Q: A loop glutamine on the target is met by a cluster of antibody side chains. Which proteins are these?

A: The target is a eukaryotic Costars domain-containing protein: MNDDTVTHEISLLVTAMKRMADPQPDGTYKTTFIKIFKDEVLEQQLESLVGTMKAAKKRGIIDFQGQMLLQGAHDNVEVTLKKP

Q: The binder is an antibody Fv, with heavy (HC) and light (LC) chains each numbered sequentially, and it starts as: VH: EVKLHQSGAELVNPGASVKISCKAPGYTSTYYFMEWVKQRPGHGLEWIGEIYTGYGMINYNEKFKDKATFTADTSSNTAYMQLSSLTSDDSAVYYCAKQGLAYWGQGTTVTVSS VL: DIELTQSPSSMYASLGERVTITCKASQDIKKNLNWFQQKPGKSPKTLIYHTSTLRDGVPSRFSGSGSGQDYSLIISSLEFEDMGIYYCLQDYTEPLTFGGGTKLELK

In silico complex, binder last:
């Protein structure tokens, strides 16, 4: 696995968030971790959702509070897709 | 239930290196974060860092970036931490942990002789 | 780095007593606070994630609460098996940091 794979998986995540998350007046998109976790299209596309999300956060593409995302405990953690 | 199995205790000389293994049984996911934690009496618990086994993405605690090196072998479902240039301060119990620190290995005691 | 200050550092309590352990963060950690128990000679065991979510299999006498900088672990009625050291951990930002621990001993 390399940076090209991570970049590709981040692009898939971004596409999915533009589809399922709620657009905001400032041009961002917001949803919850559980909505992303349950998305069937992403499930088929990504090797690991949490890994891709942490990489996207480190690159400033998305934001969410904290460093752990566990189904159940973090279902309601808000995830924001930032403006480019 | 995930049971993480770590390699056995190490007694090593100052200046040497040691490589600790941490084997996880398979999950349905191919890739996961493995966390590494150091425990010394009087110093509590310290997060060393994490490795994402599939991508090789690594996040080190800055305190340990020149001490620890993470690797992983997905074919054997094993993560590794190498500690270099050992000193007495490196004598500790080292844990691997998985899935948001939900599953912990049994610990590996490293003793650096004086 | 975010500092977590646990109080008390150690305590004695009787069976059936309500025990409260606190963890104060040096900044707002937005409920990204977890609790662990470590018994002598054993690995840490996760009790609570994200302030208040109890891990499966953890007895319901354990609960967690808090927000901002101030968090608590509560044992509603202390049992023999609850002896050990309790740690808080913040996962709001890297590096992940632990509290100094609270040693809980039975009278």
């Amino acid at each position: 696995m390399n940076d090209d794979t991570v970049t590709h998986e981040i692009s898939l995540l971004v596409t999915a968030m533009k589809r399922m998350a709620d657009p905001q007046p400032d041009g961002t998109y917001k949803t919850t971790f559980i909505k992303i976790f349950k998305d069937e299209v992403l499930e088929q596309q990504l090797e690991s959702l949490v890994g891709t999300m942490k990489a996207a956060k480190k690159r400033g593409i998305i934001d969410f509070q904290g460093q752990m995302l566990l189904q159940g405990a973090h279902d309601n953690v808000e995830v924001t897709l930032k403006k480019p | 239930e995930v049971k993480l199995h770590q390699s056995g205790a190490e007694l090593v000389n100052p200046g040497a290196s040691v490589k600790i293994s941490c084997k996880a049984p398979g999950y349905t996911s191919t890739y996961y974060f493995m966390e590494w934690v150091k425990q010394r009496p009087g110093h509590g618990l310290e997060w060393i860092g994490e490795i994402y086994t599939g991508y090789g993405m690594i996040n080190y605690n800055e305190k340990f970036k020149d001490k620890a090196t993470f690797t992983a072998d997905t074919s054997s479902n094993t993560a590794y931490m190498q500690l270099s240039s050992l000193t007495s301060d490196d004598s500790a119990v080292y844990y691997c942990a998985k899935q948001g620190l939900a599953y912990w290995g049994q610990g590996t005691t490293v003793t650096v002789s004086s | 780095d975010i500092e977590l200050t646990q109080s008390p550092s150690s305590m004695y309590a009787s069976l059936g007593e309500r025990v409260t352990i606190t963890c104060k963060a040096s900044q707002d950690i937005k409920k990204n606070l977890n609790w662990f128990q470590q018994k002598p000679g054993k690995s840490p065991k996760t009790l609570i994630y994200h302030t208040s979510t109890l891990r499966d299999g953890v007895p319901s006498r354990f609960s967690g609460s808090g927000s901002g900088q101030d968090y608590s672990l509560i044992i509603s009625s202390l049992e023999f098996e609850d002896m050990g050291i309790y740690y808080c951990l913040q996962d709001y930002t890297e590096p992940l940091t632990f509290g100094g621990g609270t040693k809980l001993e039975l009278k």

How does it sit?

A: All structures and outcomes here are model predictions, not experimental results. That glutamine, Gln67, lies against LC CDR3, while HC CDR2 covers the target helix bearing Gly51, Lys54 and Lys58. Each mutant is compared with the parent, the best design so far.

Q: Does HC Y31D, G54R, N59L and G100R together enhance predicted affinity?

A: No, it is greatly diminished. In the parent, HC Tyr31 rests on target Met1 and Glu47, and HC Asn59 on target Lys58. The mutant has no reliable pose. Arginines may crowd the places where CDR2 and CDR3 glycines graze target Met1 and Met68, but no replacement can be singled out.

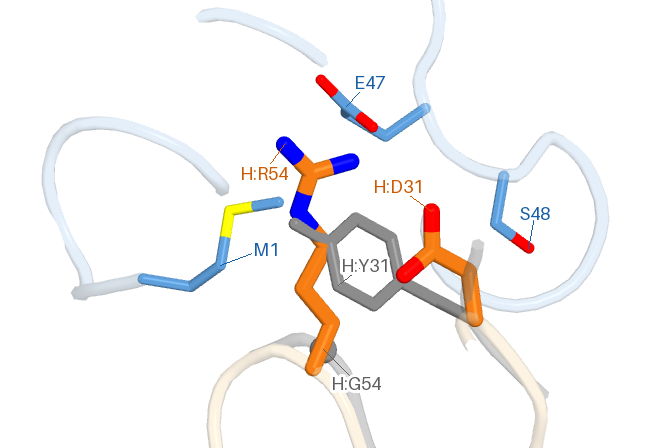
HC Y31D and G54R are overlaid on the parent's pose near target Met1, Glu47 and Ser48, with old side chains gray, new ones orange and target residues blue. These views use one predicted model apiece and draw its polar contacts as dashes; the discussion ignores those that don't recur across predictions.

Q: If HC Y52F were the only difference, would predicted binding remain the same?

A: No, it would increase. This CDR2 ring loses its hydrogen bond to target Ser48 but still lies against Ser48 and Gly51. Perhaps the bond does not repay the cost of taking the hydroxyl out of water. This mutant becomes the parent.

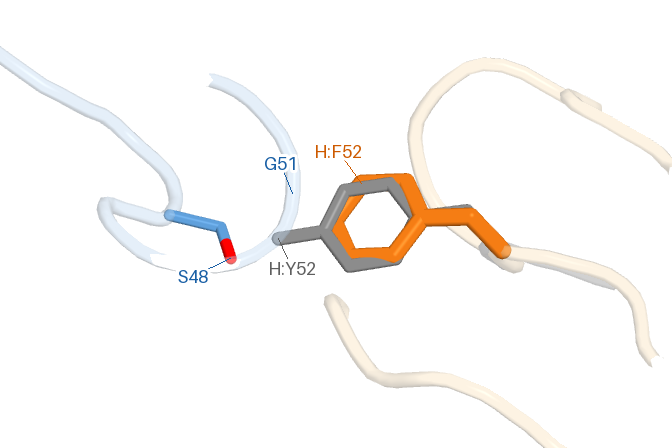
HC Y52F is shown beside target Ser48 and Gly51.

Q: Is HC N59V worth pursuing?

A: Not for binding, which is predicted to be about unchanged. The CDR2 asparagine hydrogen-bonds to target Lys58, whereas valine only brushes it, so that bond seems to add little. The parent stays.

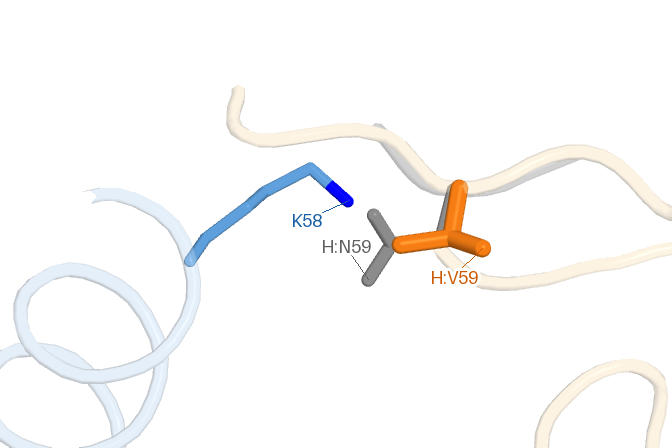
HC N59V is shown beside target Lys58.

Q: How would you classify the predicted effect of LC L89I on binding?

A: Decreased. The CDR3 leucine grazes target Met68, and isoleucine makes no lasting contact. HC Leu101 also loses its packing on Met68, and LC Asp91 its hydrogen bond to that residue's backbone. Branching nearer the main chain may disturb these neighbours, and the replacement is dropped.

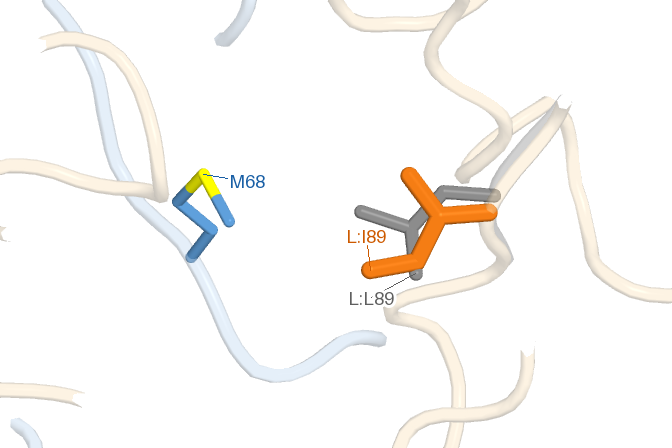
LC L89I is shown near target Met68.

Q: Does HC Y55K with LC Y49F show enhanced affinity?

A: No, the predicted affinity is diminished. HC Tyr55, in CDR2, packs against target Met1 and Val6 and hydrogen-bonds to Glu9 and Thr52. Lysine keeps only the Val6 contact. The framework ring at LC 49 meets target Leu70 either way, so the HC replacement is the likelier cause, though it is not isolated. Neither is kept.

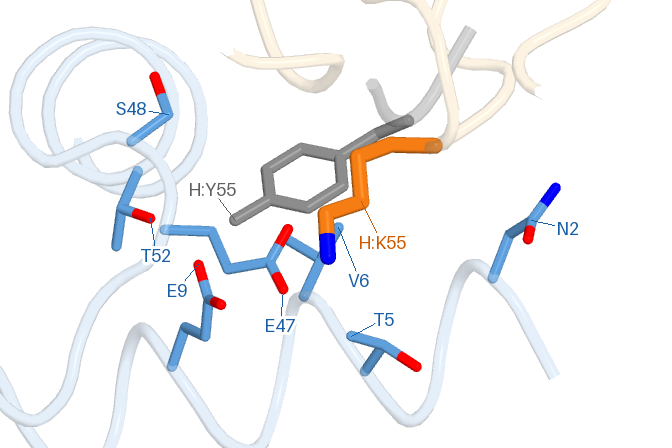
HC Y55K is shown among target Val6, Glu9, Glu47, Ser48 and Thr52.

Q: With LC Y92V alone, would predicted binding remain the same?

A: Yes, roughly. This CDR3 position gives up a backbone hydrogen bond to target Gln67, and valine skims Gln65 to Gln67. New bonds from LC His50 and Asp91 to the backbone of target Ala73 and Gln67, respectively, may compensate. The parent stands.

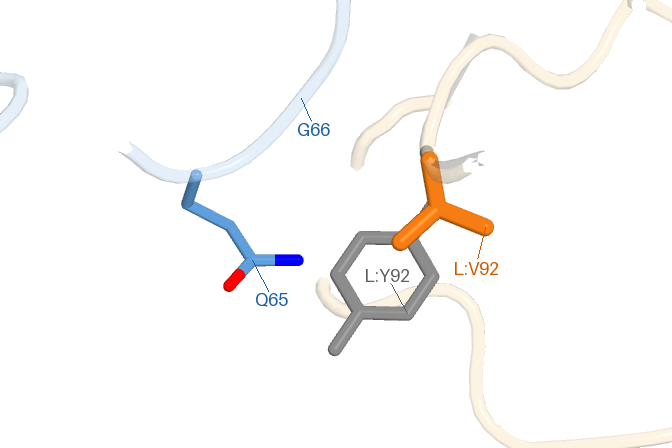
LC Y92V is shown beside target Gln65 and Gly66.

Q: Is HC G100Q with LC K30L, Y92F and T93S worth pursuing?

A: Not for binding, as the prediction hardly moves. The new HC CDR3 glutamine lies along target Met68, Leu69 and Leu70 and bonds to the Leu69 backbone, where glycine barely reached Met68. The LC replacements only brush target Gln65 to Gln67, and position 92 loses its backbone bond. Gains and losses may cancel, and nothing carries forward.

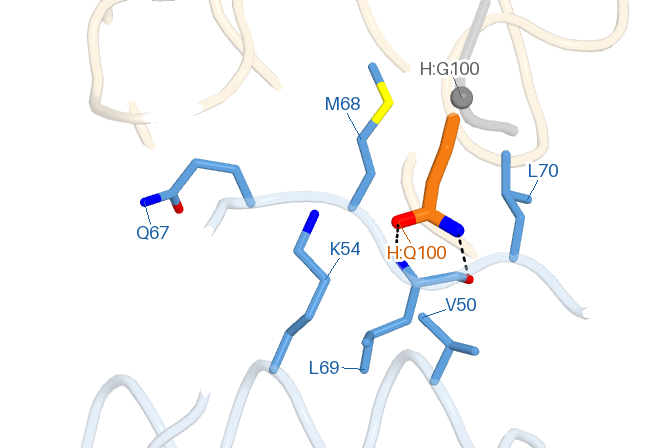
HC G100Q is shown with target Met68, Leu69 and Leu70.

Q: How does LC Y49G with D91I classify for predicted binding?

A: Sharply decreased. LC Tyr49 normally covers target Leu70, while LC Asp91 hydrogen-bonds to the backbone of target Gln67 and Met68. Removing both a ring and a carboxylate plausibly loosens the hold on this loop, and no dependable pose emerges. The parent stays.

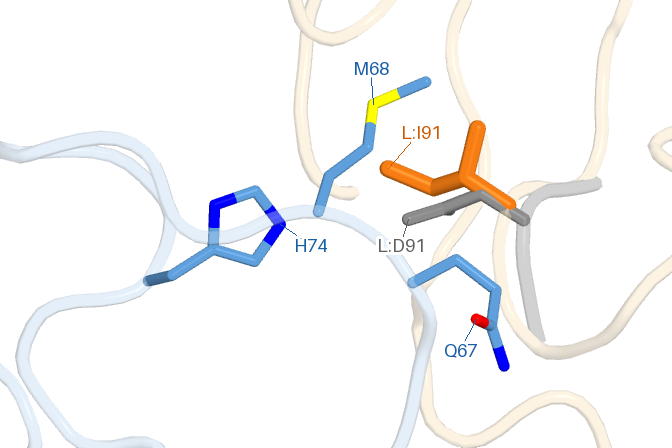
LC D91I is overlaid on the parent's pose near target Gln67, Met68 and His74.

Q: Do HC Y31F, G56L and N59T with LC D91F enhance predicted affinity?

A: No, it is much diminished. The replaced HC residues lie by target Glu47, Met1 and Lys58, respectively, and LC Asp91 holds the Gln67 loop. The mutant's placement is too uncertain to explain the loss. Replacing the aspartate is again one suspect among several, and the set is discarded.

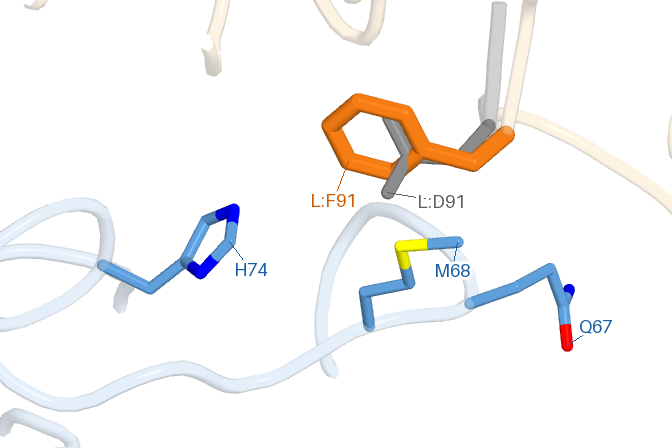
LC D91F is shown with target Gln67, Met68 and His74.

Q: If LC L33S and Y92I were the only differences, would predicted binding remain the same?

A: No, it would increase. Isoleucine packs against target Gln65, in place of the tyrosine's backbone bond to Gln67. LC 33, in CDR1, has no persistent target contact as either residue but could act through loop shape, so the credit cannot be divided. Both enter the parent.

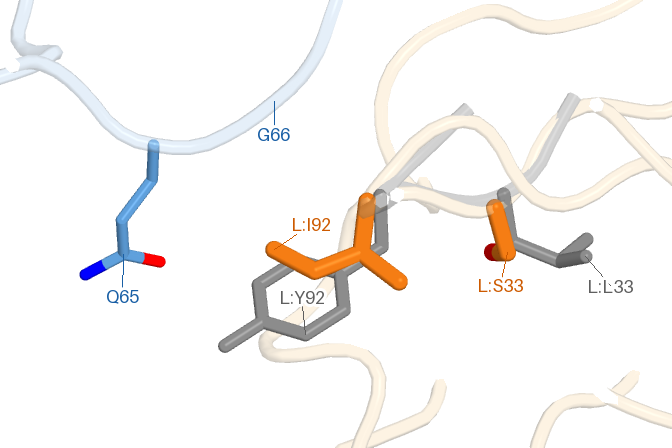
LC Y92I and L33S are shown with target Gln65 and Gly66.

Q: Is HC F33L and Y55W with LC Y49G and D91T worth pursuing?

A: No, it is predicted to bind far worse. HC Trp55 spreads widely, reaching target Glu9, Ser48 and Thr52. However, HC 33 in CDR1 loses target Gly51 and Lys54, LC 49 loses Met68 and Leu70, and LC 91 loses its side-chain bonds to the loop backbone. Those losses apparently outweigh the larger ring's coverage, and the parent stays.

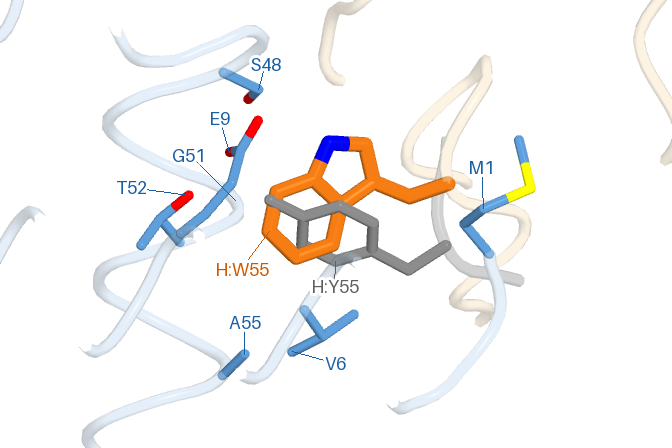
HC Y55W is shown among target Met1, Val6, Glu9, Ser48 and Thr52.

Q: How would you classify predicted binding with LC D91Y and I92D?

A: Decreased. LC Tyr91 keeps the main-chain bond to target Gln67 and gains one to His74, but lacks the aspartate's side-chain bonds to the target backbone. LC Asp92 bonds to Gln67 through its backbone, while packing on target Gln65 disappears from LC 92 and Lys30. Either loss could matter, and neither replacement is kept.

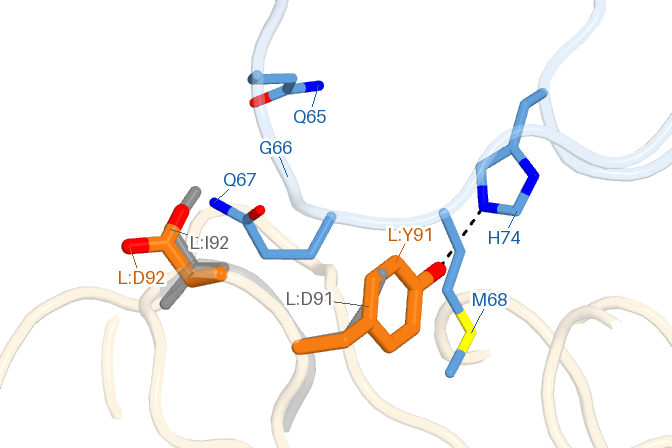
LC D91Y and I92D are shown with target Gln65, Gln67, Met68 and His74.

Q: Do HC Y31K, F52L and Q99K with LC H50F enhance predicted affinity?

A: Yes, it is enhanced. LC Phe50, in CDR2, adds target Val77 to the histidine's contacts with Ala73 and His74, suggesting a patch suited to a nonpolar ring. HC Lys31 trades packing on target Met1 and Glu47 for a backbone bond to Ser48, and HC Thr30 now bonds to Glu47. HC Leu52 only skims target Ser48 and Gly51, while HC 99 still just grazes Leu70. No replacement is isolated, and all four join the parent.

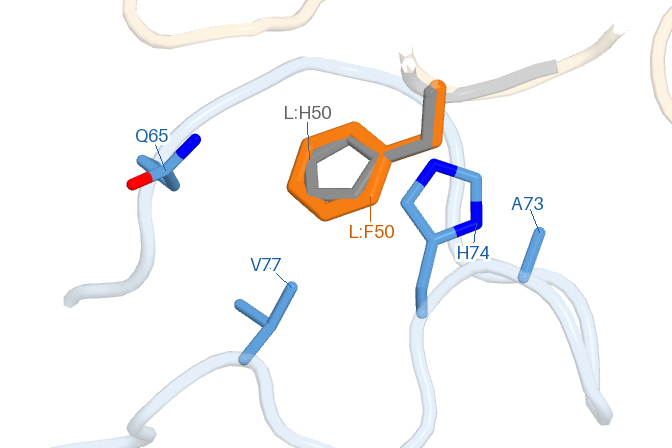
LC H50F is shown beside target Ala73, His74 and Val77.

Q: Would predicted binding remain the same with only LC N32G and E94D?

A: No, it would decrease. LC Asp94, in CDR3, packs on target Gln67 as the glutamate does. Glycine in CDR1 loses a light touch on target Gln65 and Gly66, and LC Ile92 loses the backbone bond it makes to Gln67 in the parent. The loops may be less well supported, though the contacts explain little. The parent stays.

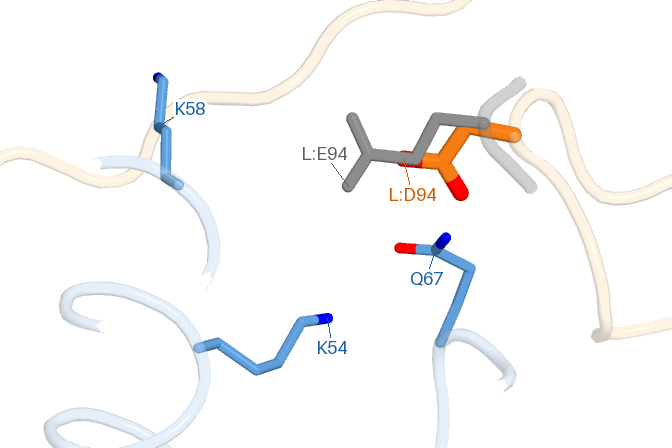
LC E94D is shown with target Lys54, Lys58 and Gln67.

Q: Is HC Y55F and G100L with LC L89W and D91E worth pursuing?

A: No, it is predicted to bind worse. HC Phe55 still packs broadly but forfeits hydrogen bonds to target Glu9, Thr52 and Ser48, and the bonds from HC Thr30 and Lys31 vanish too. HC Leu100 gains packing on target Met68 and Leu70, LC Glu91 loses it on Met68, and LC 89 stays out of contact. The lost polar network is a plausible cause, and the set is dropped.

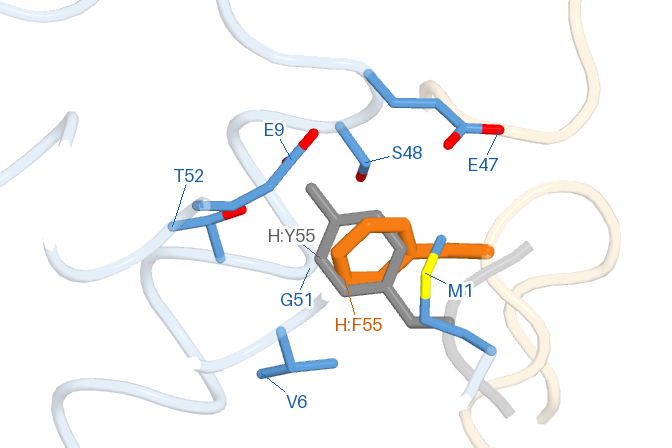
HC Y55F is shown among target Val6, Glu9, Ser48 and Thr52.

Q: How does HC L52F with LC I92Y classify for predicted binding?

A: Greatly decreased. HC Phe52 packs on target Ser48 and Gly51 again, and HC Lys31 gains a salt bridge to Glu47, but the hydrogen bonds from HC Thr30 and Lys31 go. LC Tyr92 loses the packing on target Gln65. Both rings belonged to an earlier parent, so their effect probably depends on their surroundings. Neither is restored.

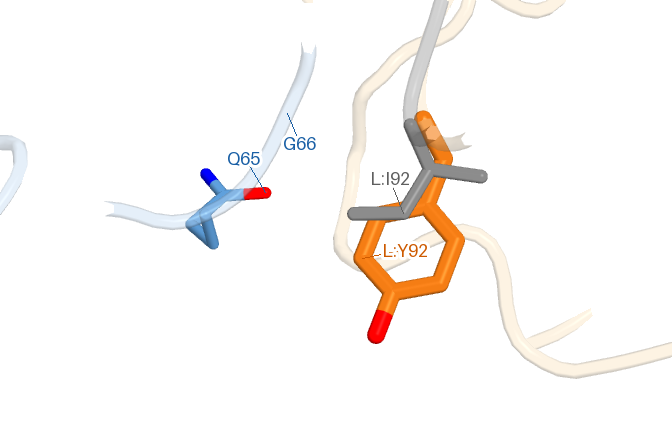
LC I92Y is shown beside target Gln65 and Gly66.

Q: Which design is best overall?

A: The one carrying HC Y31K, Y52L and Q99K with LC L33S, H50F and Y92I. It has a confidently modelled interface and is predicted to bind far better than the start: VH: EVKLHQSGAELVNPGASVKISCKAPGYTSTKYFMEWVKQRPGHGLEWIGEILTGYGMINYNEKFKDKATFTADTSSNTAYMQLSSLTSDDSAVYYCAKKGLAYWGQGTTVTVSS VL: DIELTQSPSSMYASLGERVTITCKASQDIKKNSNWFQQKPGKSPKTLIYFTSTLRDGVPSRFSGSGSGQDYSLIISSLEFEDMGIYYCLQDITEPLTFGGGTKLELK

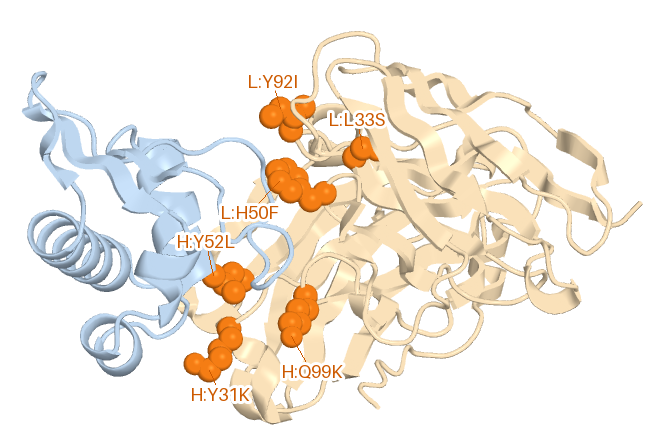
The final complex shows the target in pale blue, the binder in pale orange and side chains differing from the start as orange spheres.

Q: What does this target want from a binder?

A: Along the target's helical face, the predictions favor HC Tyr55, whose ring packs while its hydroxyl reaches target Glu9 and Thr52. HC Phe33 and the acidic Glu50 hold target Lys54, and HC Thr30 and Lys31 bond to Glu47 and Ser48. HC 52 does well with a nonpolar side chain, leucine in the final setting.

Along the target loop, they favor a short acid at LC 91 by Gln67 and Met68, isoleucine at LC 92 against Gln65, and rings at LC 49 and 50 over Leu70 and the Ala73 to Val77 patch.

They disfavor isoleucine at LC 89 and combinations that replace LC Asp91 or HC Tyr55 or strip the LC 49 ring. Most of these preferences come from grouped replacements, so they remain inferences, and added contact alone does not ensure better predicted binding.